# Tuning a minibinder against flavin reductase

The binder covers a loop-rich surface on a flavin reductase from Actinomycetes. One stretch of this surface presents tyrosine, valine, alanine and proline, and around it lie an acidic loop and several arginines.

Target sequence: MTIHGDHPFLPPESERSPVRRLRGRLPSPVSLWTSSYDGKRAGLTVSSMLVADGEPGYVIGLIDPDSDLWETLRQARTAVVALLGAPQQQLADAFGYVAPAPGGPFRLIDWTDTEWGPAPTGVTTWAGCTLTTPDPPEVGWALQVQLEIAHVELAPDEVPPLVHRRGRYSTA

Starting binder, 74 residues: RPNSSYRMLKFVFDFFKYQKKNGGEISEESFRRFMRANGYDPDDEDLLRRFELYNEFYKEDPDVFFDHMREQLR

Backbone model:
Amino acid sequence: MTIHGDHPFLPPESERSPVRRLRGRLPSPVSLWTSSYDGKRAGLTVSSMLVADGEPGYVIGLIDPDSDLWETLRQARTAVVALLGAPQQQLADAFGYVAPAPGGPFRLIDWTDTEWGPAPTGVTTWAGCTLTTPDPPEVGWALQVQLEIAHVELAPDEVPPLVHRRGRYSTA
Amino acid sequence: RPNSSYRMLKFVFDFFKYQKKNGGEISEESFRRFMRANGYDPDDEDLLRRFELYNEFYKEDPDVFFDHMREQLR
Repeated sequence: MTIHGDHPFLPPESERSPVRRLRGRLPSPVSLWTSSYDGKRAGLTVSSMLVADGEPGYVIGLIDPDSDLWETLRQARTAVVALLGAPQQQLADAFGYVAPAPGGPFRLIDWTDTEWGPAPTGVTTWAGCTLTTPDPPEVGWALQVQLEIAHVELAPDEVPPLVHRRGRYSTA
Repeated sequence: RPNSSYRMLKFVFDFFKYQKKNGGEISEESFRRFMRANGYDPDDEDLLRRFELYNEFYKEDPDVFFDHMREQLR
């Protein structure tokens, strides 16, 4: 048995991590957040996110404070948020630390440089965004990061979206 | 940060390191036992999906797998 110093108590297996199980039951969108600063690109698959309508509109997401994405986004103050569809499951897995990507996940596809960061070529629904919370609050184990939407690209022909549920991707 | 993607990946790599060091079986069943021993639900689908995909990588070339693991956790 592995000993830990600061983990919570170990209840019966069926009762462990109830909030994590709740999150797993929530069907969630799959987005890819990317940013670039000082010649470094970073990205992260984000499924705990939402879009708020308005003038301007906003994106809110729960971002791992230890991620390369947050490190880069905090400095760049800009990001691209792409909504991933069925053809991009491999991309989502790579940027989500789910599947290996030897040589890094950016090598999986081509990218277009934008003023908000690298946009994935072939993903036709994305937003160029600016960071509104440079010192975001902690919510649970994550940072609640808010972005203002400055630019939107929409394709007239949509693909089935990816949906995240119980650690798996699927299509709606 | 027990539920972050980074910590989940680190946990999967800790399993592979542990089994390699101790000559233990690398299988879904042994991974589930490792999850249970470390306070995770042994049916946690986020961890099992990561194990599944990284185990395929491991089977292809264990040495490349461990080199990748070290790079990923930097």

At the start, binder helix 3 lies against the target's Gly96–Pro102 stretch, while the binder's N-terminus reaches target Asp66 and Trp141. Every structure and outcome here is computed, with designs compared by a score for the predicted interface, and none has been confirmed by experiment. Each round mutates the best design so far, called the incumbent.

## Round 1: Y54W

Y54W, in binder helix 3, is superior by the score and becomes the incumbent. Tyr54 rests against target Val98, Ala99 and Pro100. Tryptophan keeps the packing with Ala99 and Pro100 and forms a hydrogen bond to the Val98 backbone. An indole offers both a broad face and an NH donor, which probably suits this nonpolar loop.

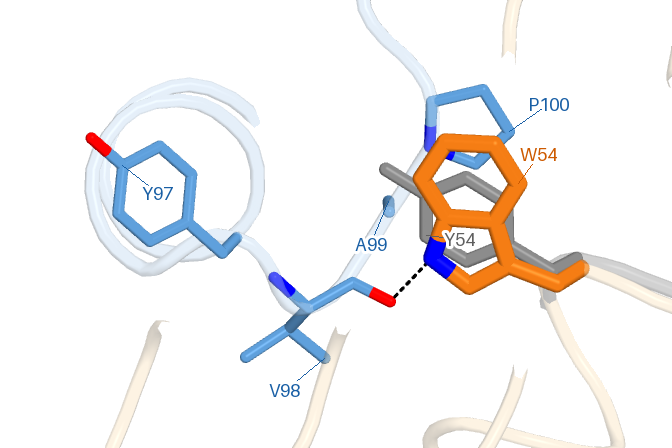
Y54W beside target Val98, Ala99 and Pro100, with the old side chain gray, the new one orange and target residues blue. In every panel, a dashed line is a polar contact in that particular model; a bond that most other predictions lack is treated as absent in the text.

## Round 2: D44I

The loop mutation D44I is inferior by the score and is dropped. Binder Asp44 forms a salt bridge with target Arg20, which isoleucine cannot do. Losing that charge pair is a plausible cause, though the variant has no reliably predicted pose to inspect.

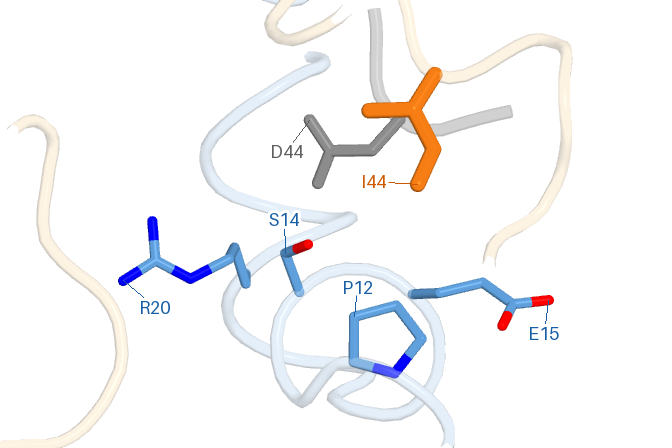
D44I with target Pro12, Ser14, Glu15 and Arg20.

## Round 3: E45F

E45F leaves the score about level, so the incumbent stays. In binder helix 3, Glu45 touches target Arg166, and phenylalanine extends that contact to Gly167 and Arg168. However, binder Asp46 and Arg49 lose their packing on those same two residues, so the ring may simply be taking over from its neighbors.

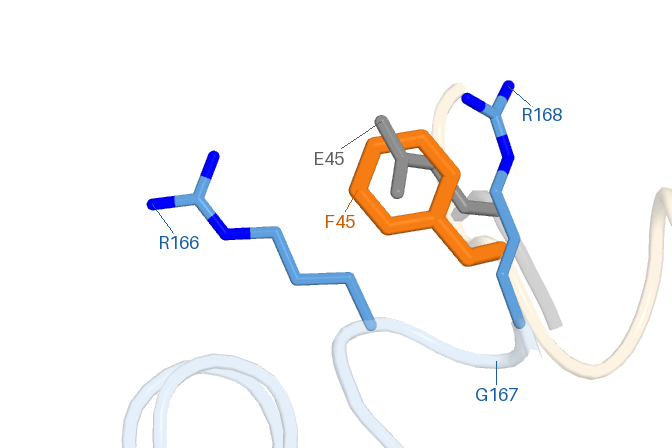
E45F with target Arg166, Gly167 and Arg168.

## Round 4: R36H and W54E

Together, R36H and W54E are far inferior by the score, and neither is kept. Binder Arg36, in helix 2, only grazes target Arg16, whereas Trp54 lies against the target's Val98–Pro100 segment. The variant cannot be placed with confidence. Swapping an indole for a carboxylate at a nonpolar surface is the likelier cause, but this round cannot separate the two mutations.

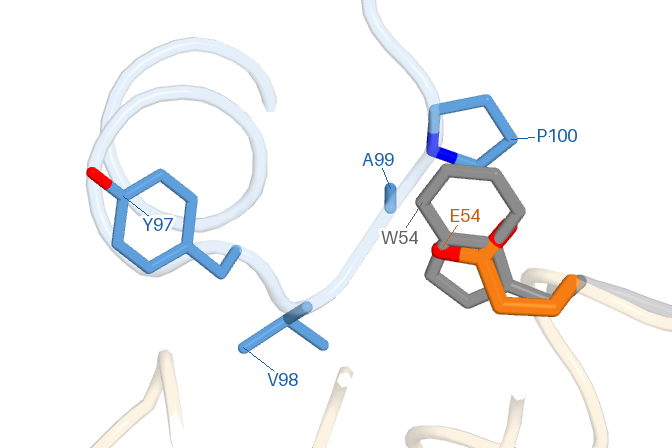
W54E, laid onto the earlier design's pose, with target Tyr97 through Pro100.

## Round 5: R33E and R36K

With R33E and R36K, the score is essentially unchanged and the incumbent stands. Binder position 33 makes no lasting target contact as either residue, and position 36 trades a faint touch on target Arg16 for one on Glu13. Although the pose shifts, these helix 2 positions appear peripheral.

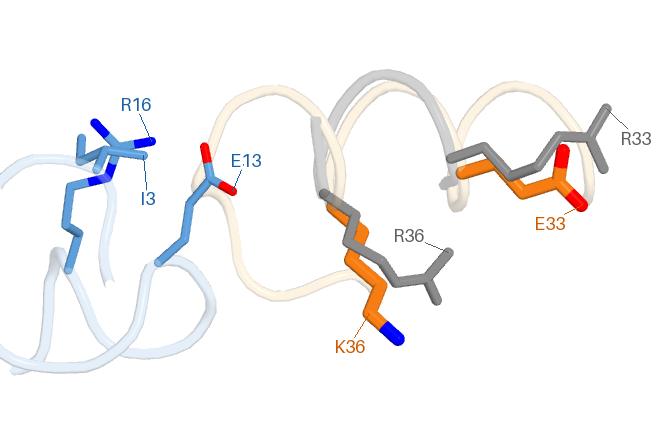
R33E and R36K with target Ile3, Glu13 and Arg16.

## Round 6: W54I

By the score, W54I is far inferior, and binder Trp54 stays. Isoleucine is nonpolar, but it has neither a flat ring to lay on target Ala99 and Pro100 nor a side-chain donor for the Val98 backbone. Its pose is uncertain, yet the outcome suggests that hydrophobicity alone is not enough here.

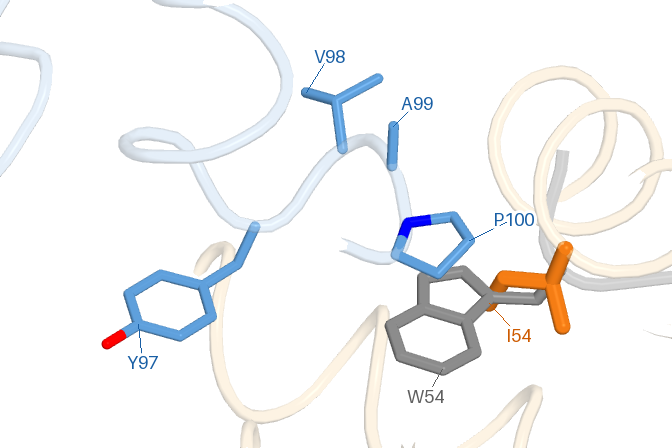
W54I with target Tyr97, Val98, Ala99 and Pro100.

## Round 7: Y6K

Y6K, in binder helix 1, proves superior by the score and is carried forward. Tyr6 hardly reaches target Asp64 and Tyr97. Lysine packs against target Asp66 and Tyr97 and hydrogen-bonds to the Asp66 backbone. A flexible chain with a positive tip is plausibly a better match for this acidic loop.

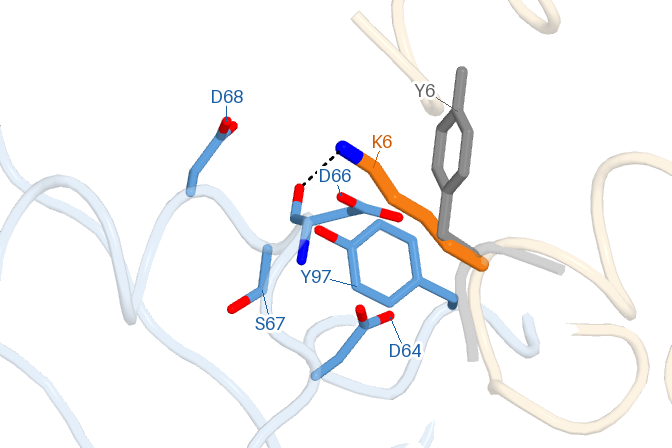
Y6K with target Asp64, Asp66, Asp68 and Tyr97.

## Round 8: W54I

Applied to the incumbent that carries Lys6, W54I is again far inferior by the score and is rejected. No dependable pose emerges. The new helix 1 contacts apparently cannot make up for removing the indole from target Val98, Ala99 and Pro100.

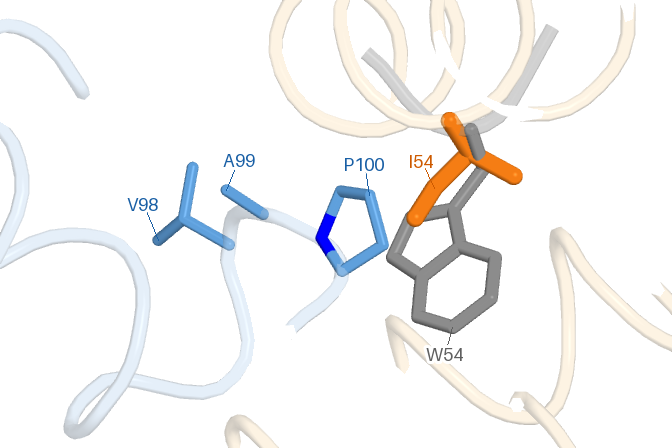
W54I with target Val98, Ala99 and Pro100.

## Round 9: R50Y

R50Y gives a design far inferior by the score, so arginine is retained. From helix 3, binder Arg50 hydrogen-bonds to the backbone of target Tyr97 and leans on Val98. A rigid tyrosine probably cannot reproduce that reach and bonding geometry, although the variant's placement is too uncertain to show this.

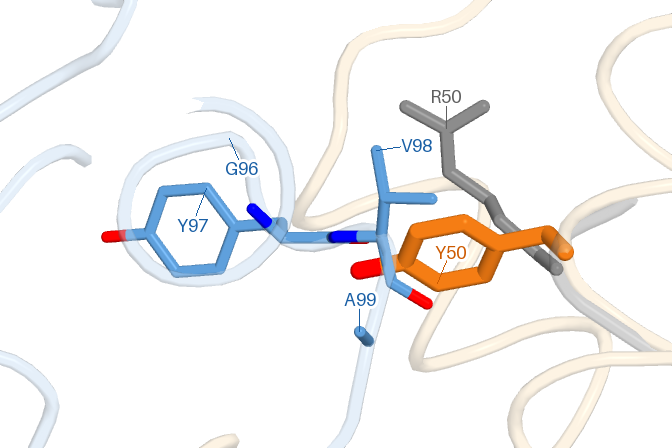
R50Y, laid onto the earlier design's pose, with target Gly96 through Ala99.

## Round 10: R1G

R1G scores about the same as the incumbent and is not adopted. Binder Arg1 contacts target Pro65 and Trp141 and pairs with Glu138, while glycine merely brushes Trp141. Contacts made by a chain end, which is often mobile, may be worth less than they look.

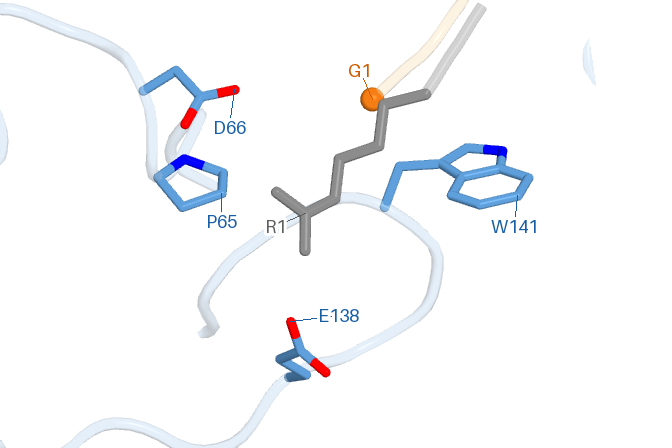
R1G with target Pro65, Asp66, Glu138 and Trp141.

## Round 11: D14Y

D14Y makes no appreciable difference to the score, and the incumbent remains. Binder Asp14, in helix 1, has only a marginal contact with target His4, and tyrosine finds no steady partner. The position seems to lie outside the working interface.

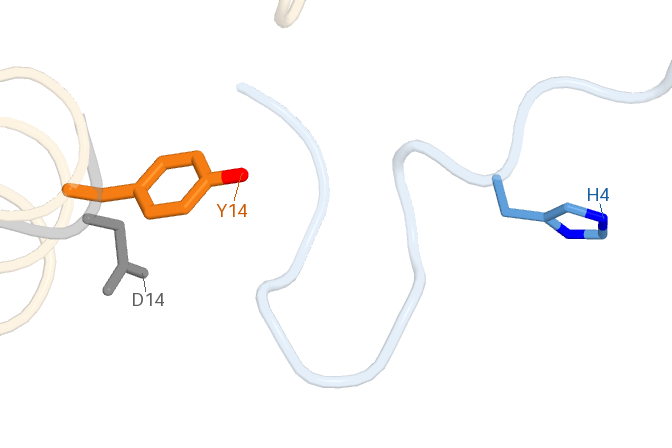
D14Y with target His4.

## Round 12: Q72R

Q72R, in binder helix 4, is far superior by the score and takes over as incumbent. Gln72 hydrogen-bonds to the backbone of target Ala101. Arginine bonds instead to the Ala94 backbone and lies against Tyr97. The pose shifts, and binder His68 picks up the Ala101 backbone bond while packing on target Pro100 and Ala101. The gain may therefore come from helix 4 engaging this stretch at two places.

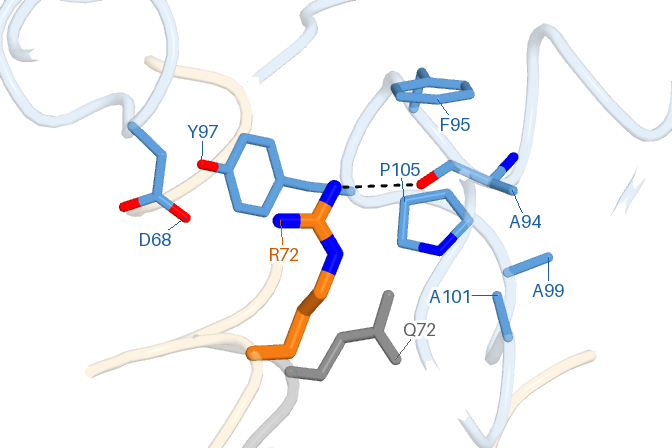
Q72R with target Asp68, Ala94, Tyr97 and Ala101.

## Round 13: S5F and R49L

The pair S5F and R49L is far inferior by the score and is discarded. Binder Ser5 sits against target Tyr97, and binder Arg49 forms a salt bridge with target Asp93, though close to the like charge of Arg168. Phenylalanine could crowd the first site, and leucine cannot keep the bridge. With two mutations and no trustworthy pose, the cause remains open.

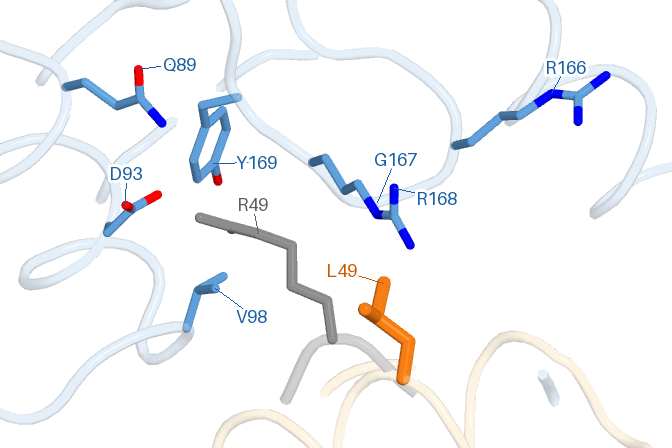
R49L with target Asp93, Val98, Arg168 and Tyr169.

## Round 14: N3Y and S5P

Combining N3Y with S5P yields a design superior by the score, and both are kept. In the binder's N-terminal loop, Asn3 touches target Arg20 and Trp141, whereas Tyr3 touches only Arg20. Binder Pro5 retains serine's contact with target Tyr97 and adds Asp64. The pose shifts, and binder Arg72 gains a salt bridge with target Asp68. Proline often fits well at the start of a helix, but neither mutation can be credited alone.

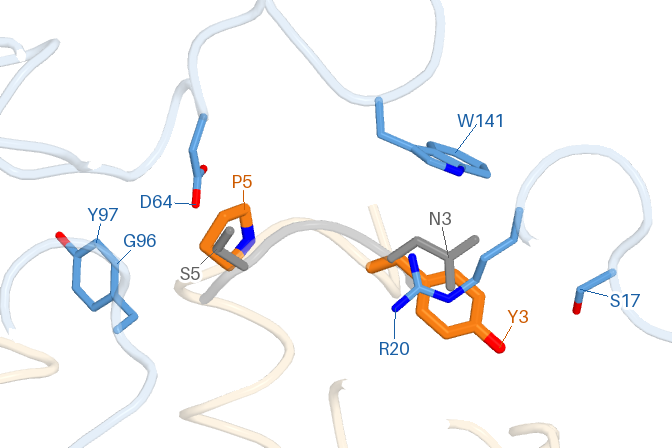
N3Y and S5P with target Arg20, Asp64, Tyr97 and Trp141.

## Round 15: L9F

L9F, in binder helix 1, comes out far inferior by the score, so leucine stays. Phenylalanine preserves the contact with target Tyr97 and also reaches Pro100. Meanwhile, binder Lys6 loses its hydrogen bonds to target Asp64 and Asp66, along with its packing on Asp66. The larger ring may push helix 1 away from the acidic loop, costing more than it adds.

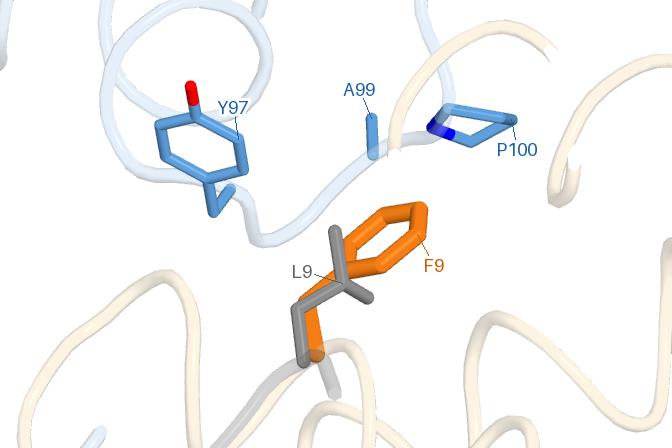
L9F with target Tyr97, Ala99 and Pro100.

## Round 16: P42E

The score is roughly unmoved by P42E, which is left behind. Binder Pro42, in a loop, scarcely meets target Leu10, and glutamate makes no consistent contact. There seems to be little at stake here.

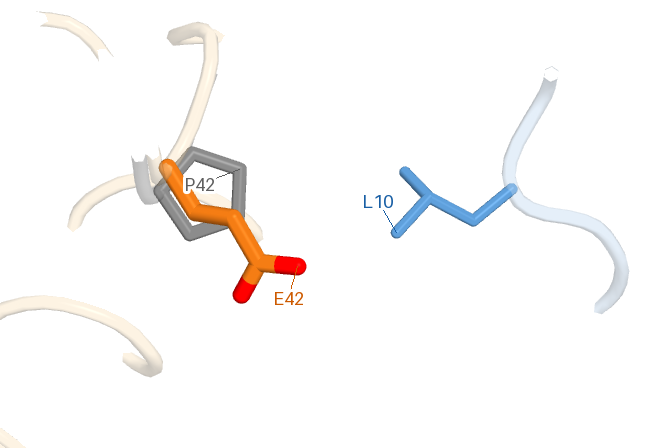
P42E with target Leu10.

## Round 17: P5W

P5W is far inferior by the score, and the incumbent holds. Binder Pro5 fits against target Asp64 and Tyr97, while tryptophan only skims these residues, Asp66 and Ser67. Binder Lys6 again loses its bonds to the acidic loop. Position 5 probably has room only for a compact residue, a reading also consistent with the S5F-containing variant.

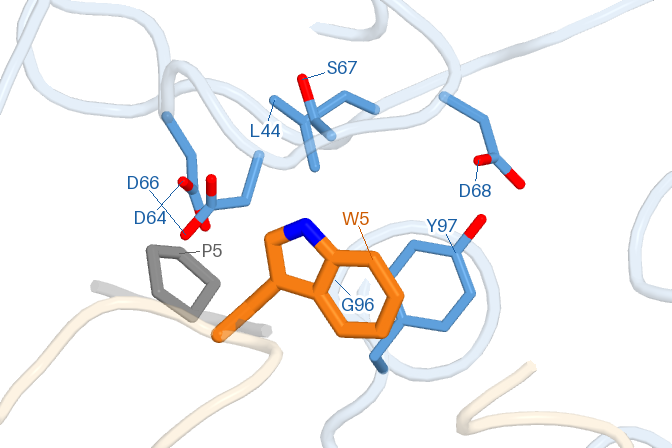
P5W with target Asp64, Asp66, Ser67 and Tyr97.

## The final design

The best design is the one from round 14, carrying N3Y, S5P, Y6K, Y54W and Q72R. It is far superior to the start by the score, and its interface is predicted with confidence.

Final sequence: RPYSPKRMLKFVFDFFKYQKKNGGEISEESFRRFMRANGYDPDDEDLLRRFELWNEFYKEDPDVFFDHMRERLR

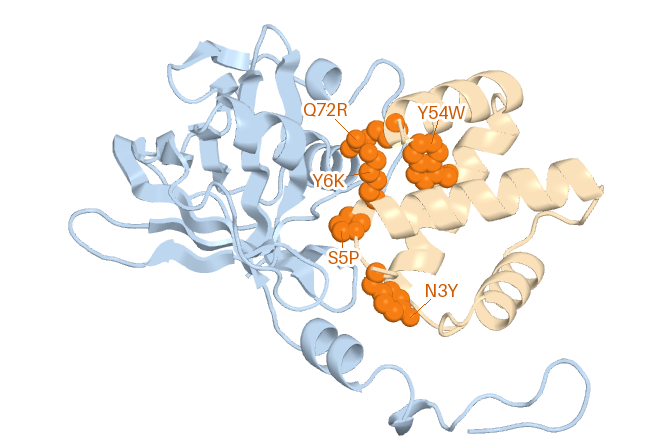
The final complex, with the target pale blue, the binder pale orange and side chains that differ from the start as orange spheres.

## What this target wants from a binder

The predictions favor a binder that packs along the target's Ala94–Pro102 stretch while hydrogen-bonding to its backbone. That calls for a broad aromatic donor, tryptophan, at binder position 54, and the long reach of arginine at 50 and 72. Binder Leu53, Phe57 and His68 complete the modelled packing, though none is varied here.

At the target's acidic Asp64–Asp68 loop, the predictions favor lysine at binder position 6, with a compact residue at 5 and leucine at 9. Elsewhere they favor keeping binder Asp44 opposite target Arg20 and, less certainly, binder Arg49 opposite target Asp93. The substitutions tried at binder positions 1, 14, 33, 36, 42 and 45 matter little.

The changes to avoid, on these predictions, are exchanging Trp54 for an aliphatic or, probably, an acidic side chain, putting tyrosine at 50, making 44 nonpolar, and adding aromatic bulk at 5 or 9, which appears to cost binder Lys6 its hydrogen bonds to the target.